The target is a DUF4160 domain-containing protein from Cytophagaceae, possibly a single domain of it.

Target sequence: MPTIFRKQGWRVFFYSNEGNEQMHIHAIKGETEVKYWISQKLNMISYANSFNLKPMQQREIEELLIEQLPRIIKTWNNYFNFYQ

Starting nanobody, numbered sequentially along the chain: QVQLQESGGGLVQAGGSLRLSCAASGHTRRIFAVGWFRQAPGKEREFVGAINLGNGDTSYADSVKDRFTISRDNAKNTVYLEMNNLKPEDTAVYYCAASVVIRDDLSGEGGYHYWGQGTQVTVSS

Predicted complex (target, then binder):
């Protein structure tokens, strides 16, 4: 489970065996879990699902992911795909 | 880096109509959706309606369905809330908000990242 970054108590990562899926990340903080799809084409993130996510936490994690989007895309591509 | 400004609020008689505007500036191409929320004194802020700027789909709270309409003018980077057949219960501060994250359910305030300052709508009986 490669970690992309840790910030504000969140760990943002992906599973090493999911490289054939659409680009995505998982984020955890305590008992809260959330998944987002990443559209490199649109330079946007897309909510997928969550467990125990409250509205203020949702805003917090989404603002972090928006800020870190270039790093997320770079980290995924370096791990899974060097030529696309 | 998105800024939102509501306008068009005021005092209106019950049964009347009012149109609110939400003008967006800054990095507006990043906006996926615009939502309208309202907060009456002593109540929690509640969802009114939203528009998906990608496909134009709209959604509304049951309490305003068939009376309120959301539209947009892409040339002006402006979203409108047209309110018809207004009732005293519609009295509130109305906020517009922008989401920069793609999602199906636009009713949750936690999915909105930029907010206007609000505009007062008062409906007299």
């Amino acid at each position: 489970m490669p970690t992309i970054f840790r910030k504000q108590g969140w760990r943002v990562f992906f599973y090493s065996n999911e490289g054939n899926e659409q680009m995505h990340i998982h984020a955890i903080k305590g008992e809260t879990e959330v998944k987002y799809w990443i559209s490199q084409k649109l330079n946007m993130i897309s909510y997928a699902n969550s467990f125990n996510l409250k509205p203020m936490q949702q805003r917090e994690i989404e603002e972090l992911l928006i800020e870190q989007l270039p790093r997320i895309i770079k980290t995924w591509n370096n791990y899974f795909n060097f030529y696309q | 880096q998105v800024q939102l400004q509501e306008s068009g609020g005021g005092l209106v008689q019950a049964g009347g109509s009012l149109r609110l505007s939400c003008a967006a500036s800054g990095h507006t191409r990043r906006i996926f959706a615009v939502g309208w929320f309202r907060q009456a004194p002593g109540k929690e802020r509640e969802f009114v309606g939203a528009i998906n700027l990608g496909n134009g789909d709209t959604s509304y709270a049951d309490s305003v369905k068939d009376r309120f309409t959301i539209s947009r003018d892409n040339a002006k980077n402006t979203v409108y809330l047209e309110m018809n057949n207004l009732k005293p219960e519609d009295t509130a501060v109305y906020y517009c908000a922008a989401s920069v994250v793609i999602r199906d359910d636009l009713s949750g305030e936690g999915g909105y990242h930029y907010w206007g300052q609000g505009t007062q709508v008062t409906v007299s009986s």

All structures and binding changes here are computed predictions, not measurements.

The first variant combines I102N and G110R in the binder's CDR3. Ile102 packs on target Met44 and Ser46 and makes backbone hydrogen bonds with Ile45 and Tyr47, while Gly110 grazes Pro55, Gln58, Arg59 and Glu62. This variant is predicted to bind far more loosely than its parent sequence, the starting design. No reliable pose emerges; lost hydrophobic packing or repulsion from target Arg59 could be responsible.

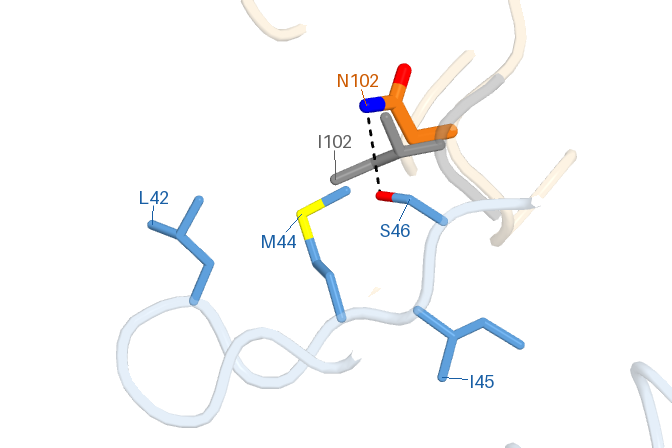
I102N near target Met44, Ile45 and Ser46, with the old side chain gray, the new one orange and target residues blue. Here and below, any dashes link polar atoms that lie close in one sampled model; the discussion ignores those that don't recur across predictions.

G110D alone puts an acid at the glycine beside target Pro55 and Arg59. Per the model, binding moves sharply downward. The complex is too uncertain for contacts to explain why.

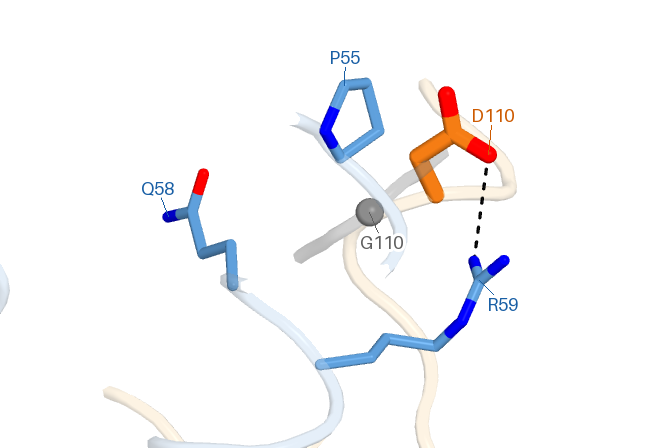
G110D with target Pro55, Gln58 and Arg59.

The binder is next changed by V101Y and G110T. In CDR3, Val101 packs on target Tyr36, Ile45 and Glu62, while Gly110 skims the helix. What follows is severe predicted impairment, without a dependable pose. Tyrosine may be too large for the valine's site, though threonine could also contribute.

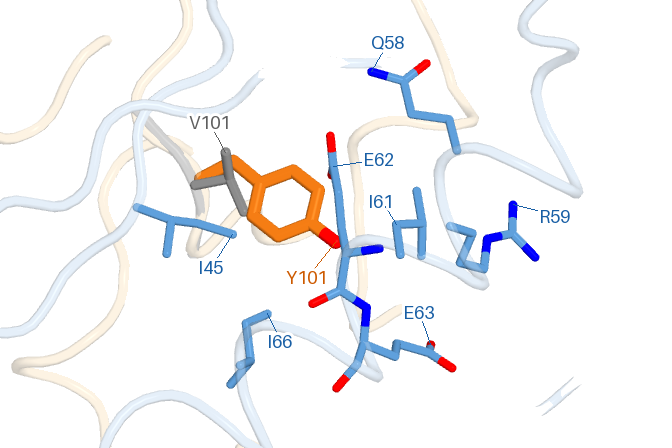
V101Y laid onto the earlier pose, near target Ile45, Glu62 and Ile66.

G54L, at a CDR2 glycine with no steady target contact, is paired with G110D beside the target helix. With both made, recognition is expected to improve, and this becomes the parent sequence. Leu54 brushes target Leu42 and Met44, while Asp110 packs on Pro55 and forms a salt bridge with Arg59. Binder framework Arg45 no longer sits near that like charge. Since G110D alone fares badly, the leucine seems to supply a hydrophobic foothold that lets the aspartate help.

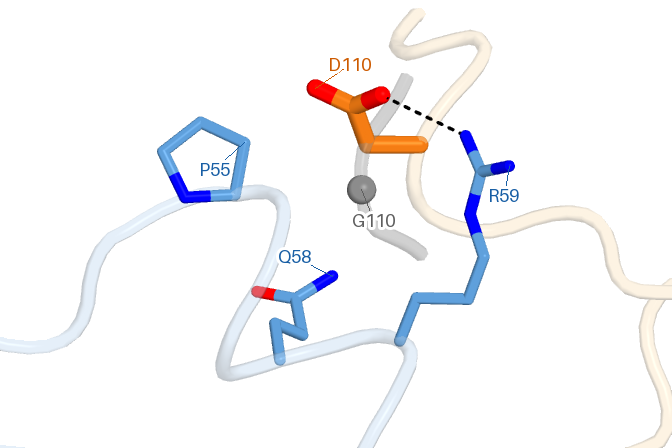
G110D in the double variant, with target Pro55, Gln58 and Arg59.

V101P replaces the valine now resting against target Tyr36, Ile45, Glu62 and Ile66. In prediction, it badly underperforms the parent sequence and finds no clear pose. Proline probably distorts the backbone just where CDR3 pairs with the target strand.

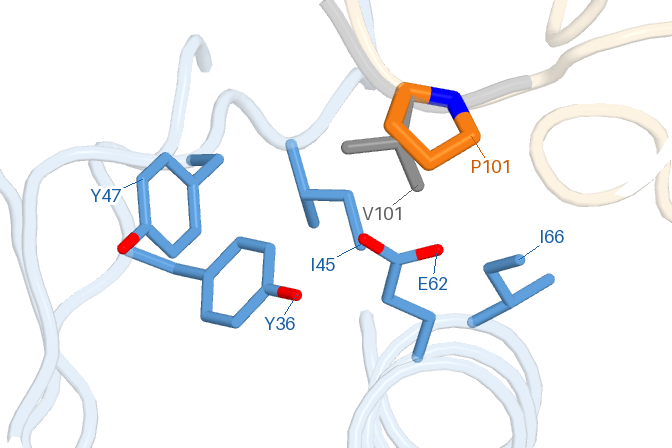
V101P with target Tyr36, Ile45, Glu62 and Ile66.

V34I in CDR1 comes with S99D and V100I in CDR3. Of the old residues, only Val100 steadily touches the target, at Ile66. Grafting these edits onto the parent sequence improves its modelled grip, and all are kept. Ile100 still packs on Ile66, Ile34 and Asp99 make no lasting contact, and Val101 gains packing on target Ser46. A fuller hydrophobic fit or a better supported loop is plausible, but no single edit can be credited.

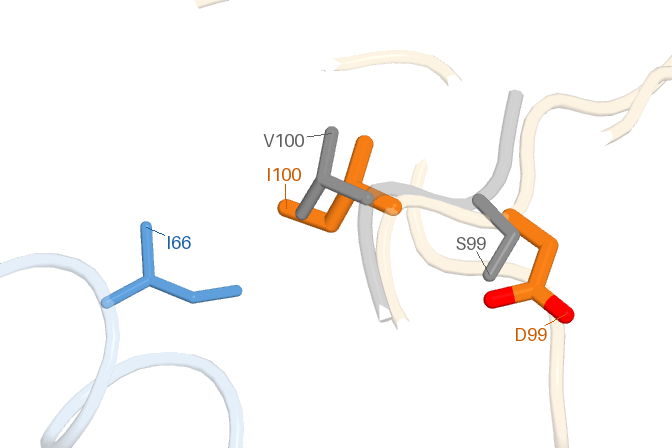
V100I and S99D with target Ile66.

L53W enlarges a CDR2 residue with no regular target contact. The variant is predicted to bind much like the parent sequence and is not kept. Trp53 likewise stays clear of the target, so its bulk apparently adds nothing. Binder Ile102 loses its hydrogen bond with Tyr47 at no evident cost.

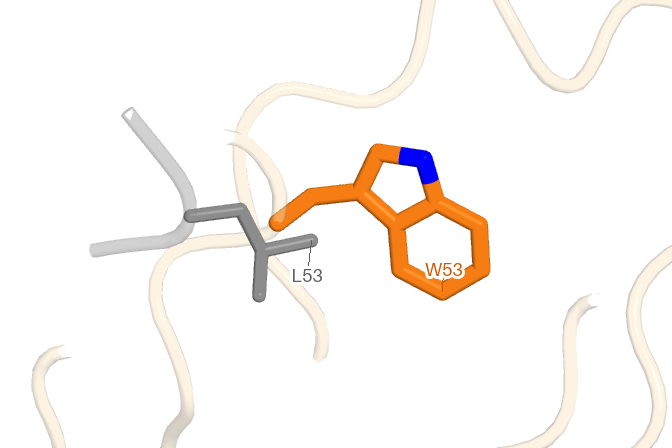
L53W, with no target residue close enough to draw.

V101K, R103S and D110I all fall in CDR3. Val101 packs on target Ile45, Ser46 and Glu62, and Arg103 forms a salt bridge with Glu62. Asp110 touches Pro55, makes a backbone hydrogen bond to Gln58 and pairs with Arg59. Computed binding moves steeply downward, leaving no trustworthy pose. Removing both salt bridges while putting a charge into a packed site offers several possible causes.

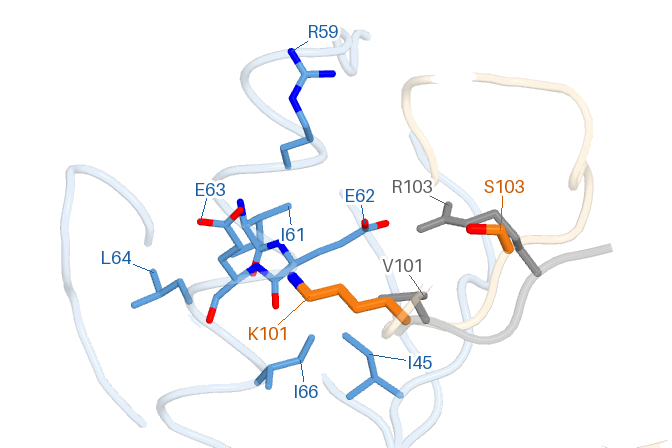
V101K and R103S laid onto the earlier pose, near target Ile45, Arg59 and Glu62.

Another variant pairs V101K, at the valine against target Ile45, with Y112E, at a CDR3 tyrosine that only grazes Arg59. The predicted result is heavy impairment, with the placement unresolved. Lysine may suit the snug valine site poorly despite nearby Glu62, but its effect is not isolated.

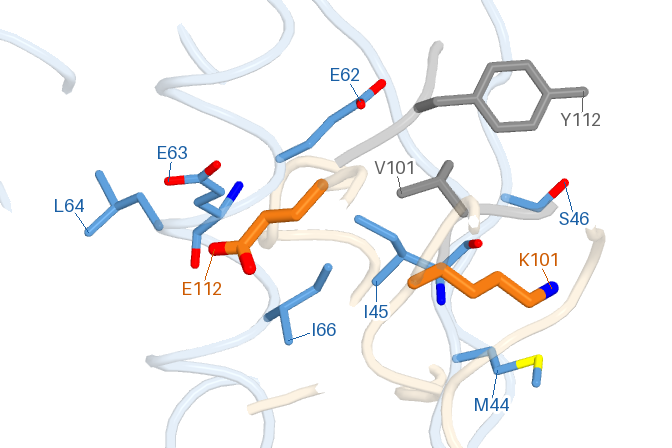
V101K and Y112E laid onto the earlier pose, near target Ile45, Glu62 and Ile66.

I102P alters the residue that packs on target Met44 and Ser46 and bonds to the strand's backbone. Should it be made, recognition is expected to deteriorate greatly. No convincing pose remains, probably because proline lacks the amide hydrogen used in strand pairing.

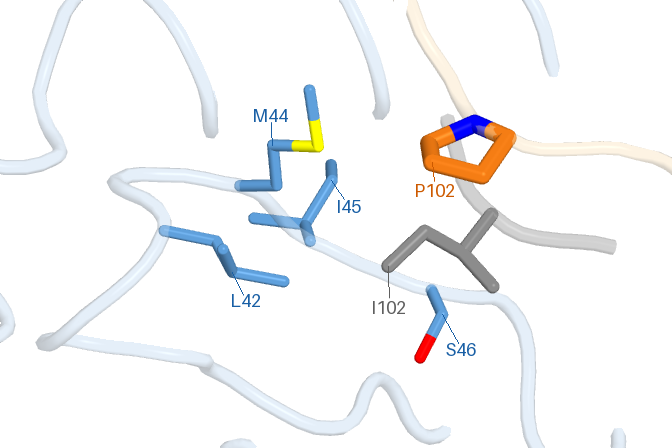
I102P with target Met44, Ile45 and Ser46.

G111D adds an acid at a CDR3 glycine in glancing contact with target Gln58. This variant outperforms the parent sequence in the model and replaces it. Asp111 hydrogen-bonds to Gln58, binder His113 packs on Arg59, and Tyr114 hydrogen-bonds to Glu63. Asp110 trades its salt bridge with Arg59 for a backbone hydrogen bond. The broader contact along the helix seems to outweigh that lost ion pair.

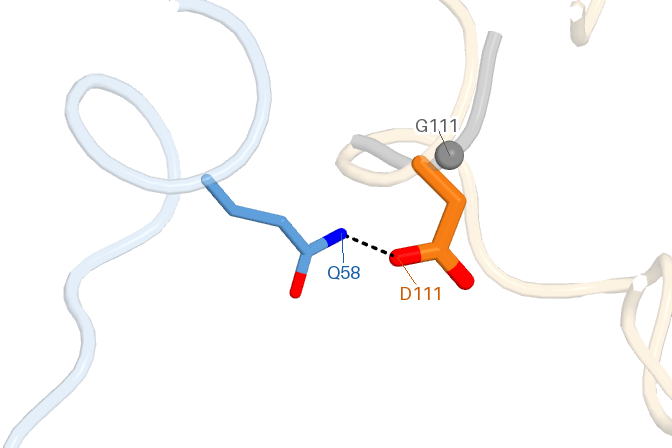
G111D with target Gln58.

L54W, I102N and Y112Q change two residues that pack on target Met44, plus the tyrosine skimming Arg59. Together they greatly loosen the predicted grip, and no firm pose is found. Both variants containing Asn102 fare badly, consistent with a need for hydrophobic packing there, though neither tests it alone.

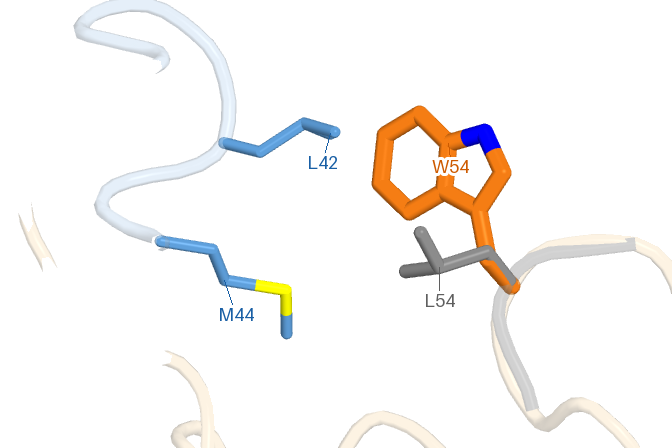
L54W laid onto the earlier pose, with target Leu42 and Met44.

L54M, V101W and I102Y also involve the target strand: Leu54 covers Met44, Val101 touches Ile45 through Tyr47 and Glu62, and Ile102 pairs with the backbone. The variant is modelled as binding far more loosely, with no settled pose. Adjacent aromatic rings may overcrowd a surface fitted by smaller branched residues.

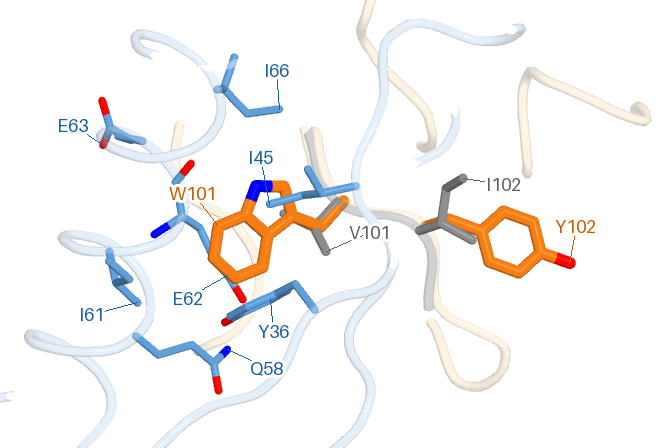
V101W and I102Y laid onto the earlier pose, near target Tyr36, Ile45 and Glu62.

R103H replaces the arginine that forms a salt bridge with target Glu62. Per the model, binding falls a long way. His103 makes no steady contact, and the binder loses Val101's packing on Ser46 and its hydrogen bonds to Tyr47 and Gln58, although Phe32 gains Met44 and Ile100 gains Glu63. Histidine, shorter and mostly neutral, likely cannot anchor the loop as arginine does.

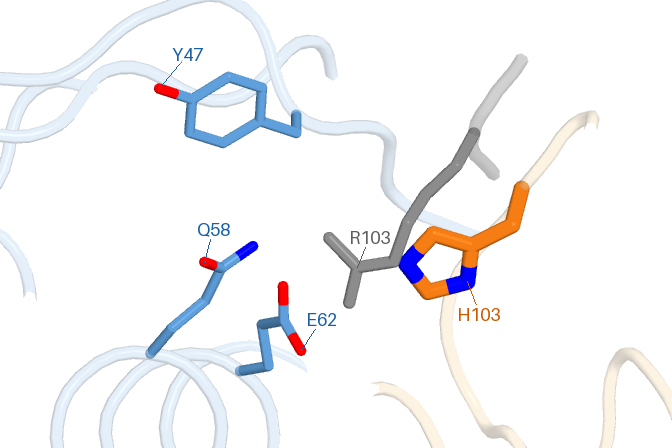
R103H with target Tyr47, Gln58 and Glu62.

The binder is changed by V101I, I102Y and D110Q, at the pair lying along the target strand and the aspartate against Pro55 and Arg59. Marked impairment is predicted. Ile101 keeps Ile45 and Glu62 but trades Ser46 and Tyr47 for Ile66. Tyr102 keeps Ser46 and the Ile45 bond but loses Met44 and the Tyr47 bond, and Gln110 retains only the Arg59 bond. Binder Leu54 also leaves Met44. Thinner strand contact may be the cost, despite Phe32 reaching Met44 and Ile100 reaching Glu63.

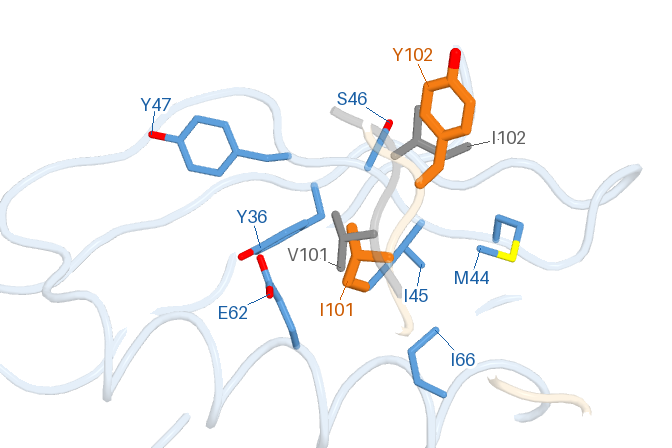
V101I and I102Y with target Met44, Ile45, Tyr47 and Glu62.

R30W changes a CDR1 arginine that packs on target Ile66. With this edit, recognition is expected to improve, and it joins the parent sequence. Trp30 covers both Ile66 and Glu67, and binder Phe32 packs on Met44, while Ile102 loses its Tyr47 bond. The broad indole ring probably shields this hydrophobic spot on the helix better than a flexible, charged chain.

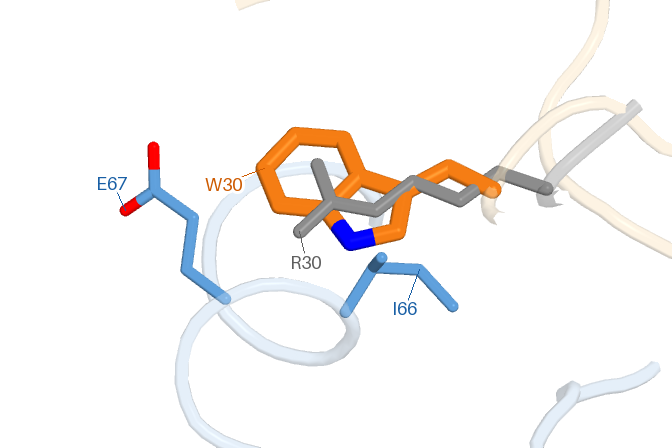
R30W with target Ile66 and Glu67.

R29S shortens a CDR1 residue that just reaches target Met44, and L54V trims the leucine on Leu42 and Met44. The variant outperforms the parent sequence in predicted binding, and both edits are kept. Ser29 and Val54 touch the same target residues as before, so the contacts neither explain the gain nor assign it to one edit.

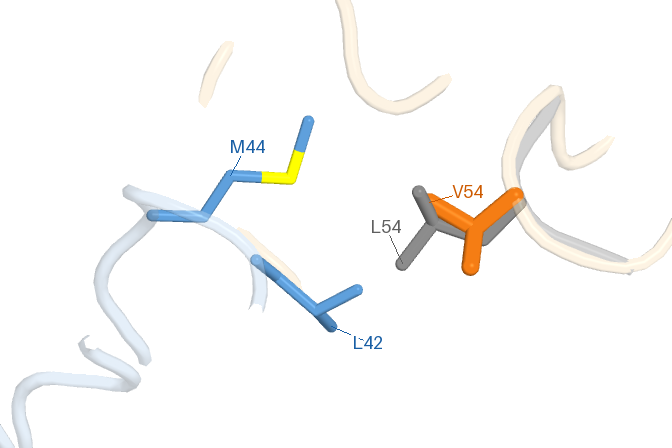
L54V with target Leu42 and Met44.

That variant is the best overall, with a confidently modelled interface and far better predicted binding than the start. It carries R29S, R30W, V34I, G54V, S99D, V100I, G110D and G111D.

Final sequence: QVQLQESGGGLVQAGGSLRLSCAASGHTSWIFAIGWFRQAPGKEREFVGAINLVNGDTSYADSVKDRFTISRDNAKNTVYLEMNNLKPEDTAVYYCAADIVIRDDLSGEDDYHYWGQGTQVTVSS

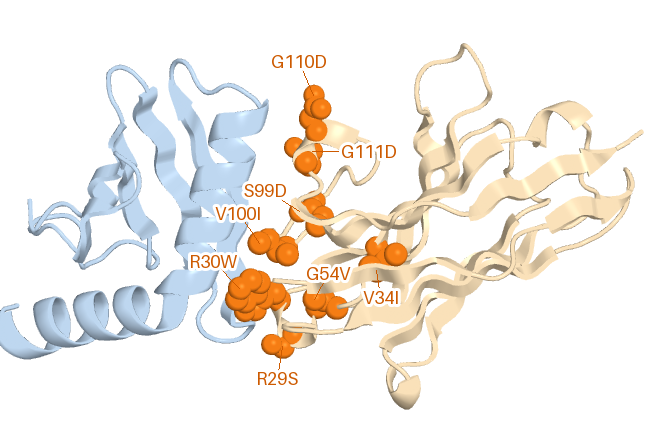
The final complex, target pale blue and binder pale orange, with side chains that differ from the start as orange spheres.

The predictions favor a binder that holds both the target's Met44–Tyr47 strand and its Pro55–Glu67 helix. At the center, they favor compact, branched Val101 and Ile102, a backbone hydrogen bond to target Ile45, and the long, positive Arg103 paired with Glu62. Around these, they favor an aliphatic residue at binder position 54 on Leu42 and Met44, Phe32 on Met44, and Ile100 and Trp30 over Ile66. Along the helix, Asp111 bonds to Gln58, His113 and Tyr114 lie against Glu62 and Glu63, and Asp110 sits by Pro55 and Arg59, though it is favored only with position 54 filled.

The predictions disfavor proline at 101 or 102 and histidine at 103. Aromatic or polar replacements at 101 and 102 also look best avoided, although they appear only alongside other edits.